# Fitting an antibody to a RidA family protein

How can an antibody grip a surface that mixes oily side chains with charged ones? The target, a RidA family protein, presents a partly nonpolar helix beside a strand and loops rich in charges. Covering nonpolar surface is generally favorable, but burying a charged group is costly unless a partner replaces the water it loses.

Target sequence: MMERYDVGPRMSEMTVHNKVAYLSGQIPEDTSQDITGQTRQVLAEIDKLLALVASDRQHVLRAEVFLADIADFDGMNKAWDEWVVEGATPARATFEAKLAHAEWKVEIVITAAVP

Starting antibody Fv: VH: QVQLPESGPRLVKPSETLSLTCSVSGESISSSLAIWTWIRQHPGKGLEWIGNILSNGFTTYSPSLKTRLTISIDTSKNQFYLRLNSATAADTAVYYCARLGPVPVEPGYRHFGFGVWGQGTTVTVSS VL: DIVMTQSPLSLPVTPGEPASISCRSSQSLARYNRPIKLDWYLQKPGQSPQLLIYLASNLFSGVPDRFSGSGSGTYFTLKISRVEAEDVGVYYCMQSRYPEFTFGQGTKVEIK

This is the structural model for those sequences.
């Protein structure tokens, strides 16, 4: 019933239970880019992980966006607004937080329905 | 059992388009549980990832090939395709299609990996 | 662009002896507590590649326990404790941490 994807010693890439996918926090791999570029990378990885479990952007239930600096809100939204589907936007919250690695400007946590 | 035979011309002239087909059997390609992939292997060298296509049509391409590269999908034929424009001798390789997706490793545990590959087809680009 | 460098490129072995293959990445594959996206594939003669070790150190189903994988950061190792004739082929490491997936050049293991 529960499925675990790419399990490591401290965390898994994704878990699925009762048709709900829980993604690990997604972070930018190329941290030399500005907030908009880092956000685009994160959203692209989210697309890839969702597709691997038969989900997509339209089935995102909850999105939690963590910014290292809240002044980056508009730059993050530039990438976000390109990505979301009109009429199917997720329940989103945006926070400022000290992230686990200083070069990350953004981390996004996704919960999605698996249709 | 999923199988991914590649097909297409074995000889392509320089400046022409290299076109290959991957025919998927044992699974519906419209399944969103997989990312369909092209990989090639140059003579005497290792494997090179070319690009991916998702079941919804989204593609990701190798930066070195992206200006010449198109990957497309036809769910009614259960096939996906590689087109590489303006072929040169440097495009001579064995071409594989592969399935990137959940691979069961234990009950309730999966790995996102290349679990199924085609047999490979050799394409030579020469006059 | 992430370069994966394998050593050696050719590895002649005597059956029953150990073998070791290294794979070095041009950039760290460390993911700060996240699973390391480094897999090993074996391409036996006349066959397509098959998954052998995933996430640096986990044996894929059906792979004998004479195989092992280890490493972190930029340096990874595949070991065979006692080589058997069926272990011949080309071994590839592959990284999938970065958007462009890249493979090592391959290590050809053959019986001498």
């Amino acid at each position: 019933m529960m499925e675990r994807y790419d399990v490591g010693p401290r965390m898994s890439e994704m878990t699925v239970h009762n048709k709900v996918a829980y993604l690990s926090g997604q972070i930018p791999e190329d941290t030399s880019q500005d907030i908009t570029g880092q956000t685009r990378q994160v959203l692209a990885e989210i697309d890839k992980l969702l597709a691997l479990v038969a989900s997509d952007r339209q089935h995102v239930l909850r999105a939690e966006v963590f910014l290292a600096d809240i002044a980056d809100f508009d730059g993050m939204n530039k990438a976000w607004d390109e990505w979301v589907v009109e009429g199917a936007t997720p329940a989103r919250a945006t926070f400022e937080a000290k992230l686990a690695h200083a070069e990350w400007k953004v981390e996004i946590v996704i919960t999605a329905a698996v249709p | 059992q999923v199988q991914l035979p590649e097909s297409g011309p074995r000889l392509v002239k320089p400046s022409e388009t290299l076109s290959l087909t991957c025919s998927v059997s044992g699974e519906s390609i419209s399944s969103s549980l997989a990312i369909w992939t092209w990989i090639r292997q140059h003579p005497g060298k290792g494997l090179e990832w070319i690009g991916n296509i998702l079941s919804n049509g989204f593609t990701t391409y190798s930066p070195s090939l992206k200006t010449r590269l198109t990957i497309s999908i036809d769910t009614s034929k259960n096939q996906f395709y590689l087109r590489l424009n303006s072929a040169t001798a440097a495009d001579t390789a064995v071409y594989y299609c592969a399935r990137l997706g959940p691979v069961p490793v234990e009950p309730g545990y999966r790995h996102f990996g290349f679990g199924v590959w085609g047999q490979g087809t050799t394409v030579t680009v020469s006059s | 662009d992430i370069v994966m460098t394998q050593s050696p490129l050719s590895l002649p072995v005597t059956p029953g002896e150990p073998a070791s293959i290294s794979c070095r990445s041009s950039q760290s594959l460390a993911r700060y507590n996240r699973p390391i996206k480094l897999d090993w594939y074996l391409q036996k003669p006349g066959q397509s590649p098959q998954l052998l070790i995933y996430l640096a150190s986990n044996l894929f189903s059906g792979v004998p326990d004479r195989f092992s994988g280890s490493g972190s950061g930029t340096y990874f190792t595949l070991k065979i404790s006692r080589v058997e004739a069926e272990d011949v082929g080309v071994y590839y490491c592959m990284q999938s941490r970065y958007p462009e997936f890249t493979f090592g050049q391959g290590t050809k293991v053959e019986i001498k």

The prefixes H: and L: mark the binder's heavy and light chains, and target residues have none. Numbering is sequential along each chain. All structures and binding outcomes here come from computation rather than measurement. Each mutant is built from and compared with the baseline, the best design so far.

## 1. H:L54Y

Problem: A quick check on H:L54Y: gain, loss, or wash?

Solution: A predicted loss, so leucine stays. Either side chain rests against A51 from CDR-H2, but with tyrosine the antibody shifts. The light chain gains contacts, while H:L33 leaves V53 and A54, and H:I35 leaves K48. The ring may be too bulky beside the helix.

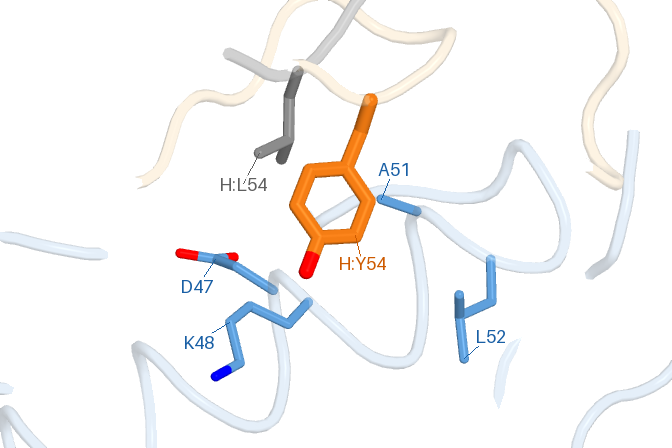
H:L54Y, with the old side chain gray, the new one orange, and target residues D47, K48, A51 and L52 blue. These views use one predicted model apiece and draw its polar contacts as dashes; some don't hold up in repeat predictions, and the text doesn't count them.

## 2. H:P102I

Problem: I need a binder at least as good as the baseline. Does H:P102I clear that bar?

Solution: No, it is predicted to fall short. Isoleucine in CDR-H3 keeps proline's contact with Y5 and adds L52, but H:I35 and H:L54 lose helix contacts. Proline's rigid ring, which is retained, may help position the loop.

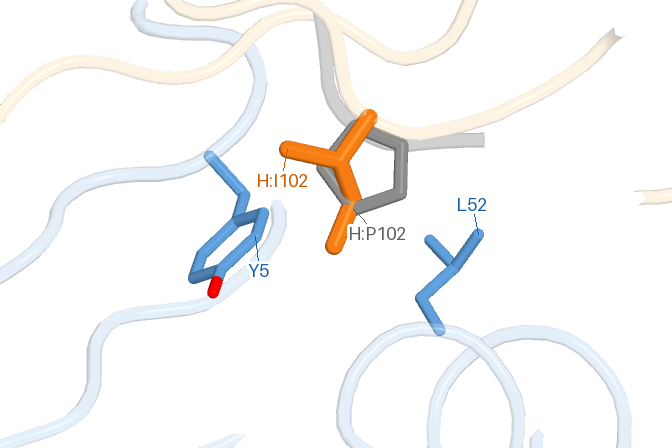
H:P102I with target residues Y5 and L52.

## 3. H:N56I

Problem: How does H:N56I alter the interaction with the target?

Solution: The modelled interaction is enhanced, and this mutant becomes the baseline. Neither asparagine nor the more hydrophobic isoleucine touches the target consistently from this CDR-H2 position, so the contacts do not explain the gain.

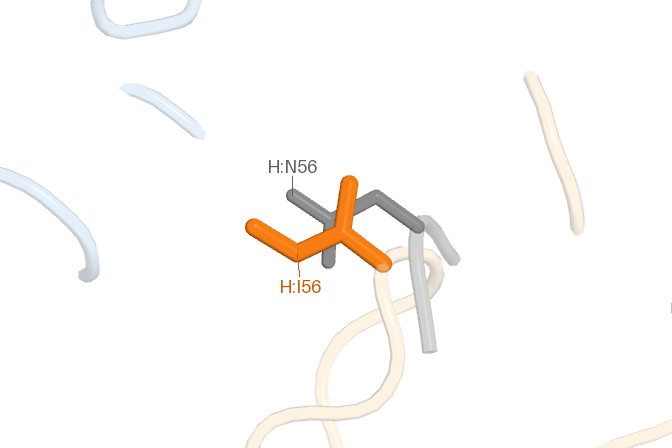
H:N56I, with no target residue near enough to draw.

## 4. H:I35M

Problem: Is the H:I35M mutant a weaker or stronger partner?

Solution: Weaker, by prediction, so it is dropped. Both side chains lie against K48 and L52 from CDR-H1, although the mutant loses the salt bridge between L:R31 and E29. Branched isoleucine may make a firmer support than flexible methionine.

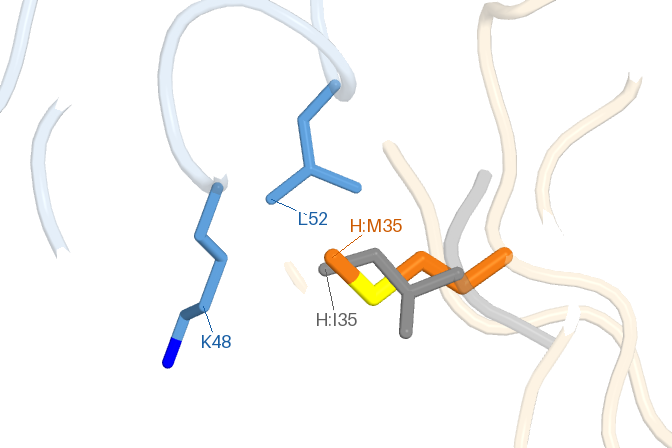
H:I35M with target residues K48 and L52.

## 5. H:F58L

Problem: Is H:F58L a gain, a loss, or a wash?

Solution: A predicted gain, and it is carried forward. This CDR-H2 phenylalanine touches R57 in the starting design but has no lasting contact in the baseline. Leucine settles against D47, suggesting that a smaller side chain fits better along the helix.

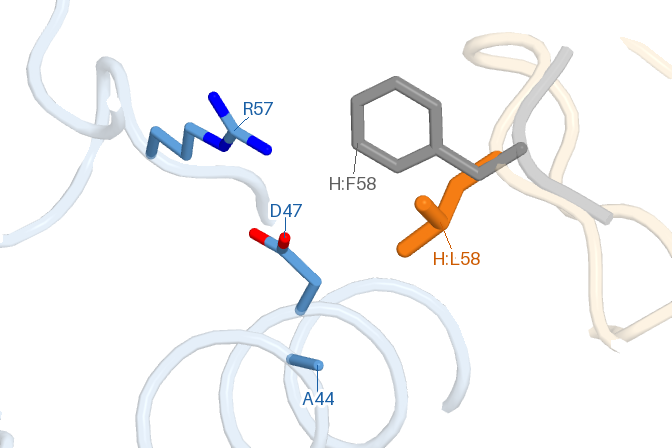
H:F58L with target residues A44, D47 and R57.

## 6. H:Y109I

Problem: Is H:Y109I at least as good as the baseline?

Solution: Yes, it roughly matches it in prediction, though the baseline keeps tyrosine. That CDR-H3 ring covers R4 and V7, whereas isoleucine reaches only V7. The packing against R4 therefore seems dispensable.

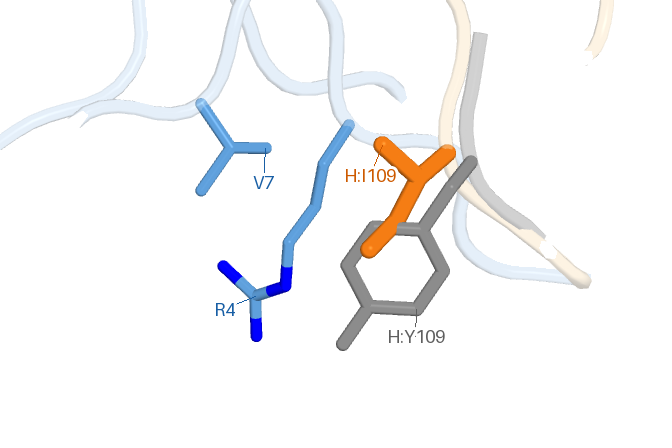
H:Y109I with target residues R4 and V7.

## 7. H:L54Y

Problem: With H:I56 and H:L58 in place, how does H:L54Y alter the interaction?

Solution: The computed interaction is diminished, and leucine stays. It now touches D47, K48 and A51, while tyrosine gives up D47 and the antibody moves. H:I56 and H:L58 gain helix contacts, but K48 loses its packing with H:I35 and its hydrogen bond with H:T60. Bulk is again a plausible cause.

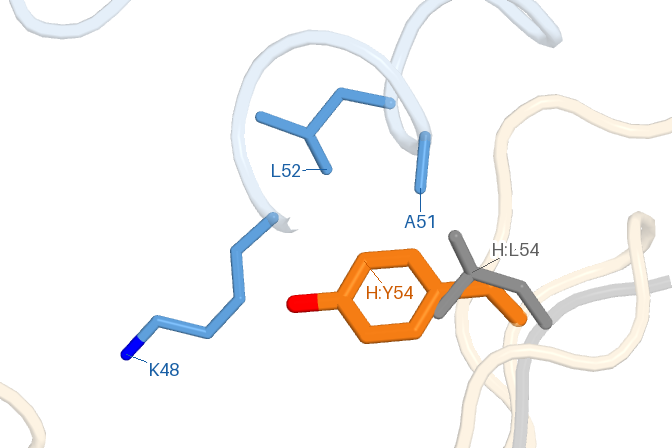
H:L54Y with target residues K48, A51 and L52, the old binder overlaid on the new pose.

## 8. H:S32L

Problem: Does H:S32L make a weaker or stronger partner?

Solution: Weaker, the prediction suggests, so serine remains. It grazes A51 and A54 from CDR-H1, whereas leucine finds no regular partner. L:K37 gains a salt bridge with E45, but CDR-H2 loses contacts with D47 and K48. The larger residue may disturb how the heavy chain sits.

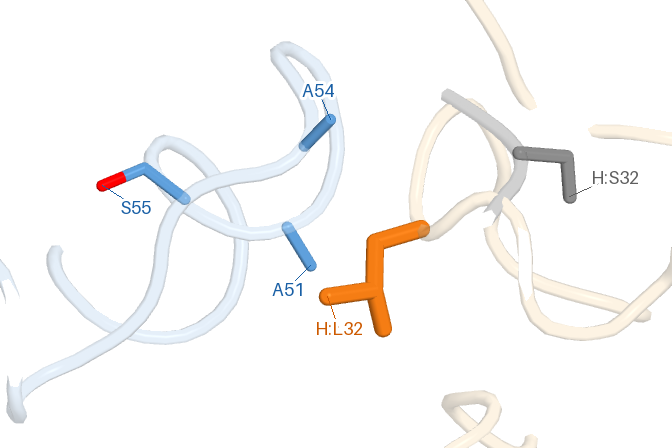
H:S32L with target residues A51, A54 and S55.

## 9. H:L100S

Problem: A quick check on H:L100S: gain, loss, or wash?

Solution: A large predicted loss, and the mutant is discarded. Both residues merely brush L52 from CDR-H3, yet with serine, H:L54 and H:L58 lose helix contacts. Leucine may brace the binder's own loops in a way that small, polar serine cannot.

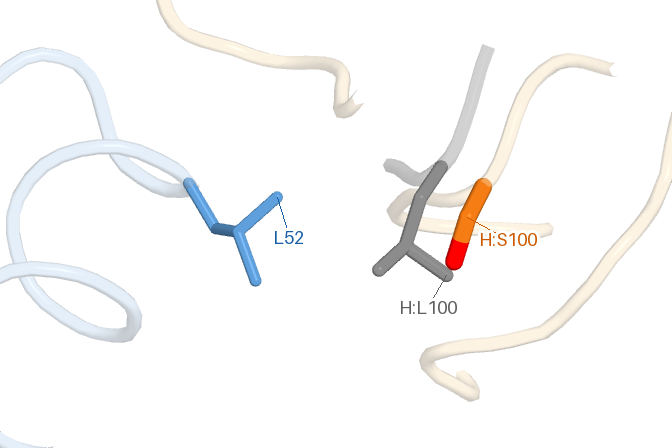
H:L100S with target residue L52.

## 10. H:A34I and H:R110K

Problem: Does H:A34I with H:R110K clear the bar set by the baseline?

Solution: No, it is predicted to fall far short, and neither is kept. In CDR-H3, arginine forms a salt bridge with E3, lies against Y5, and makes backbone hydrogen bonds with R4 and D6. Lysine keeps the charge but touches only L52 as the antibody shifts. In CDR-H1, isoleucine loses alanine's faint contact with A51 and L52. Losing the strand-side anchor is a likely cause, but either mutation could trigger that.

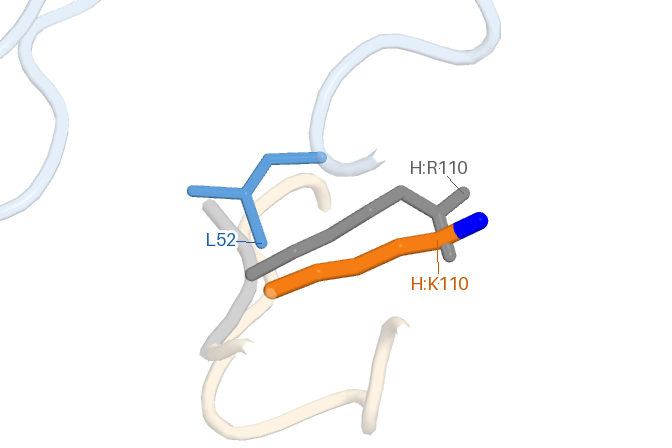
H:R110K with target residue L52, the old binder overlaid on the new pose.

## 11. H:G115A and L:P99T

Problem: How do H:G115A and L:P99T together alter the interaction?

Solution: The modelled interaction is enhanced, and both join the baseline. In CDR-L3, proline skims K48, whereas threonine hydrogen-bonds to E29 through its backbone and side chain, using donors that proline lacks. L:Y32 gains contacts with I27 and E103, while L:R97 loses its E29 salt bridge. Neither H:G115 nor H:A115, in CDR-H3, holds a target contact, but an indirect effect is possible, so the credit belongs to the pair.

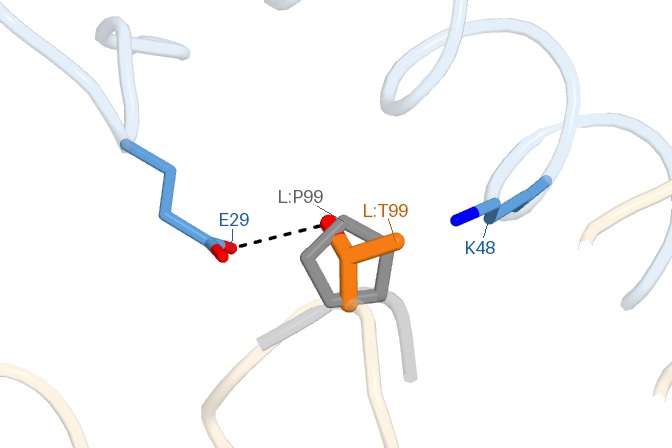
L:P99T with target residues E29 and K48.

## 12. H:L33G

Problem: Is the H:L33G mutant a weaker or stronger partner?

Solution: Stronger, by prediction, and it becomes the baseline. Leucine in CDR-H1 leans on V53 and A54, while glycine only grazes the stretch from A51 to A54. However, H:A34 gains a backbone hydrogen bond with A51, and H:L100 now presses on L52. Removing the side chain probably lets the loop approach the helix.

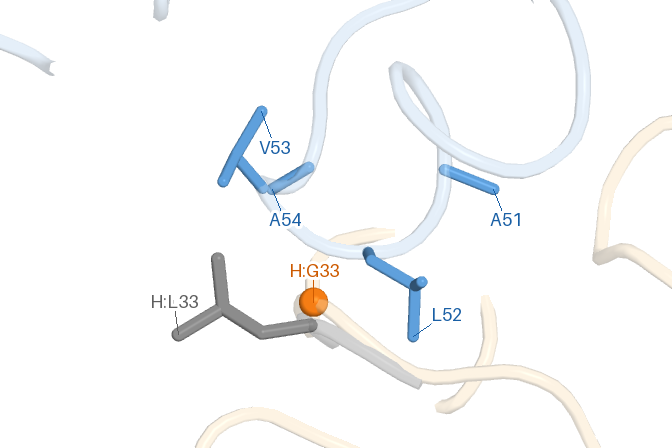
H:L33G with target residues A51, L52, V53 and A54.

## 13. H:L58P

Problem: Is H:L58P a gain, a loss, or a wash?

Solution: A predicted wash, so leucine stays. Proline trades leucine's packing against D47 for glancing contact with D47 and R57. The earlier gain here may thus owe more to removing phenylalanine than to touching D47.

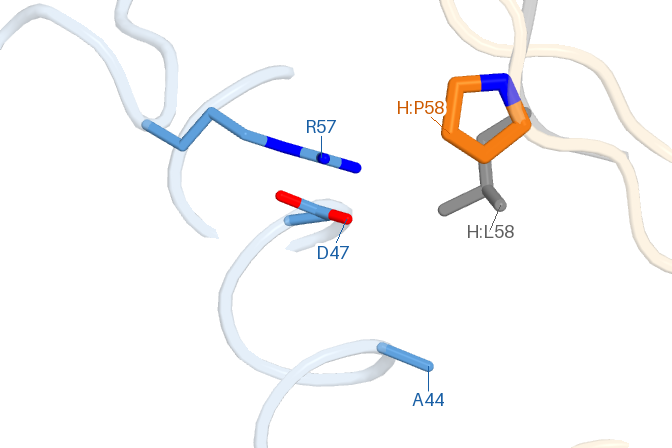
H:L58P with target residues A44, D47 and R57.

## 14. H:L54A

Problem: Does H:L54A at least match the baseline?

Solution: No, it is expected to fall short and is set aside. Leucine spans D47, K48 and A51, while alanine scarcely reaches A51. Elsewhere, L:Y32 loses its hydrogen bonds to E103 and W104. Since tyrosine also fares worse, this spot seems to suit a medium-sized side chain.

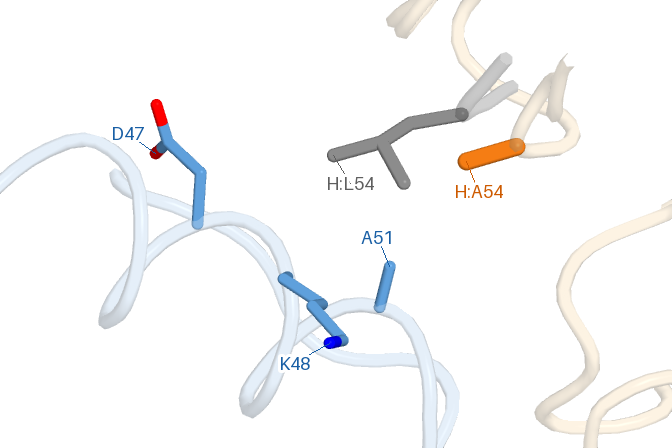
H:L54A with target residues D47, K48 and A51.

## 15. L:Y32M

Problem: How does L:Y32M alter the interaction?

Solution: It leaves the predicted strength about the same, and tyrosine is retained. From CDR-L1, tyrosine touches I27 and H101 and hydrogen-bonds to E103 and W104. Methionine rests against A100, H101 and W104 without those bonds. New hydrogen bonds from L:N33 and L:R34 may compensate.

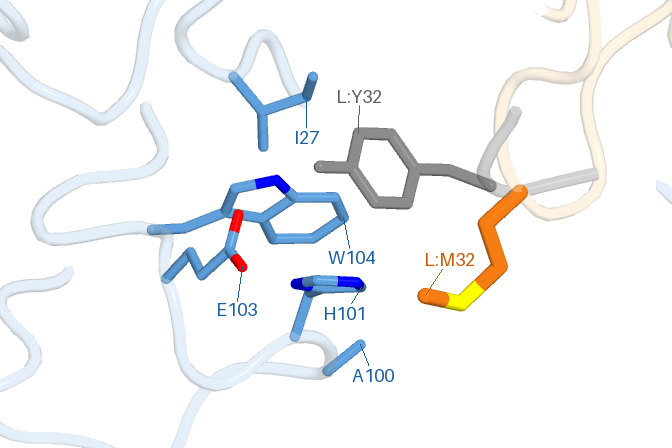
L:Y32M with target residues I27, A100, H101, E103 and W104.

## What does this target want from a binder?

The best design is mutant 12, which carries H:L33G, H:N56I, H:F58L, H:G115A and L:P99T. It is predicted to bind far better than the start, with a confidently modelled interface.

Final sequence: VH: QVQLPESGPRLVKPSETLSLTCSVSGESISSSGAIWTWIRQHPGKGLEWIGNILSIGLTTYSPSLKTRLTISIDTSKNQFYLRLNSATAADTAVYYCARLGPVPVEPGYRHFGFAVWGQGTTVTVSS VL: DIVMTQSPLSLPVTPGEPASISCRSSQSLARYNRPIKLDWYLQKPGQSPQLLIYLASNLFSGVPDRFSGSGSGTYFTLKISRVEAEDVGVYYCMQSRYTEFTFGQGTKVEIK

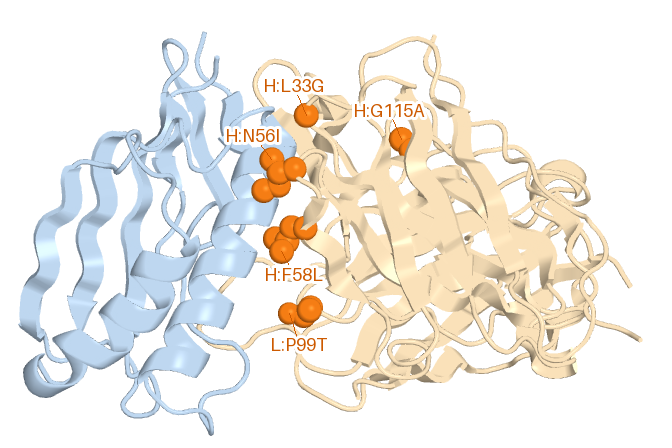
The final complex, with the target pale blue, the binder pale orange, and side chains that differ from the start as orange spheres.

Along the helix from D47 to L52, the predictions favor medium-sized aliphatic side chains at H:I35, H:L54 and H:L100, with glycine at H:33 apparently making room for backbone bonding. From E3 to D6, they favor keeping H:P102 and H:R110. The nearby H:G108, H:H111 and H:F112 supply further hydrogen bonds but are untested.

In the favored light chain, L:T99 donates hydrogen bonds to E29, although its benefit is seen only alongside H:A115. The basic L:R34, L:K37 and L:R97, also untested, pair with E13. H:L58, H:Y109 and L:Y32 each tolerate a nonpolar substitute.

The predictions argue against tyrosine or alanine at H:54, leucine at H:32, methionine at H:35 and isoleucine at H:102, and most strongly against serine at H:100 or H:A34I combined with H:R110K. They favor judging each side chain by how the whole interface settles around it, since an added local contact can cost others elsewhere.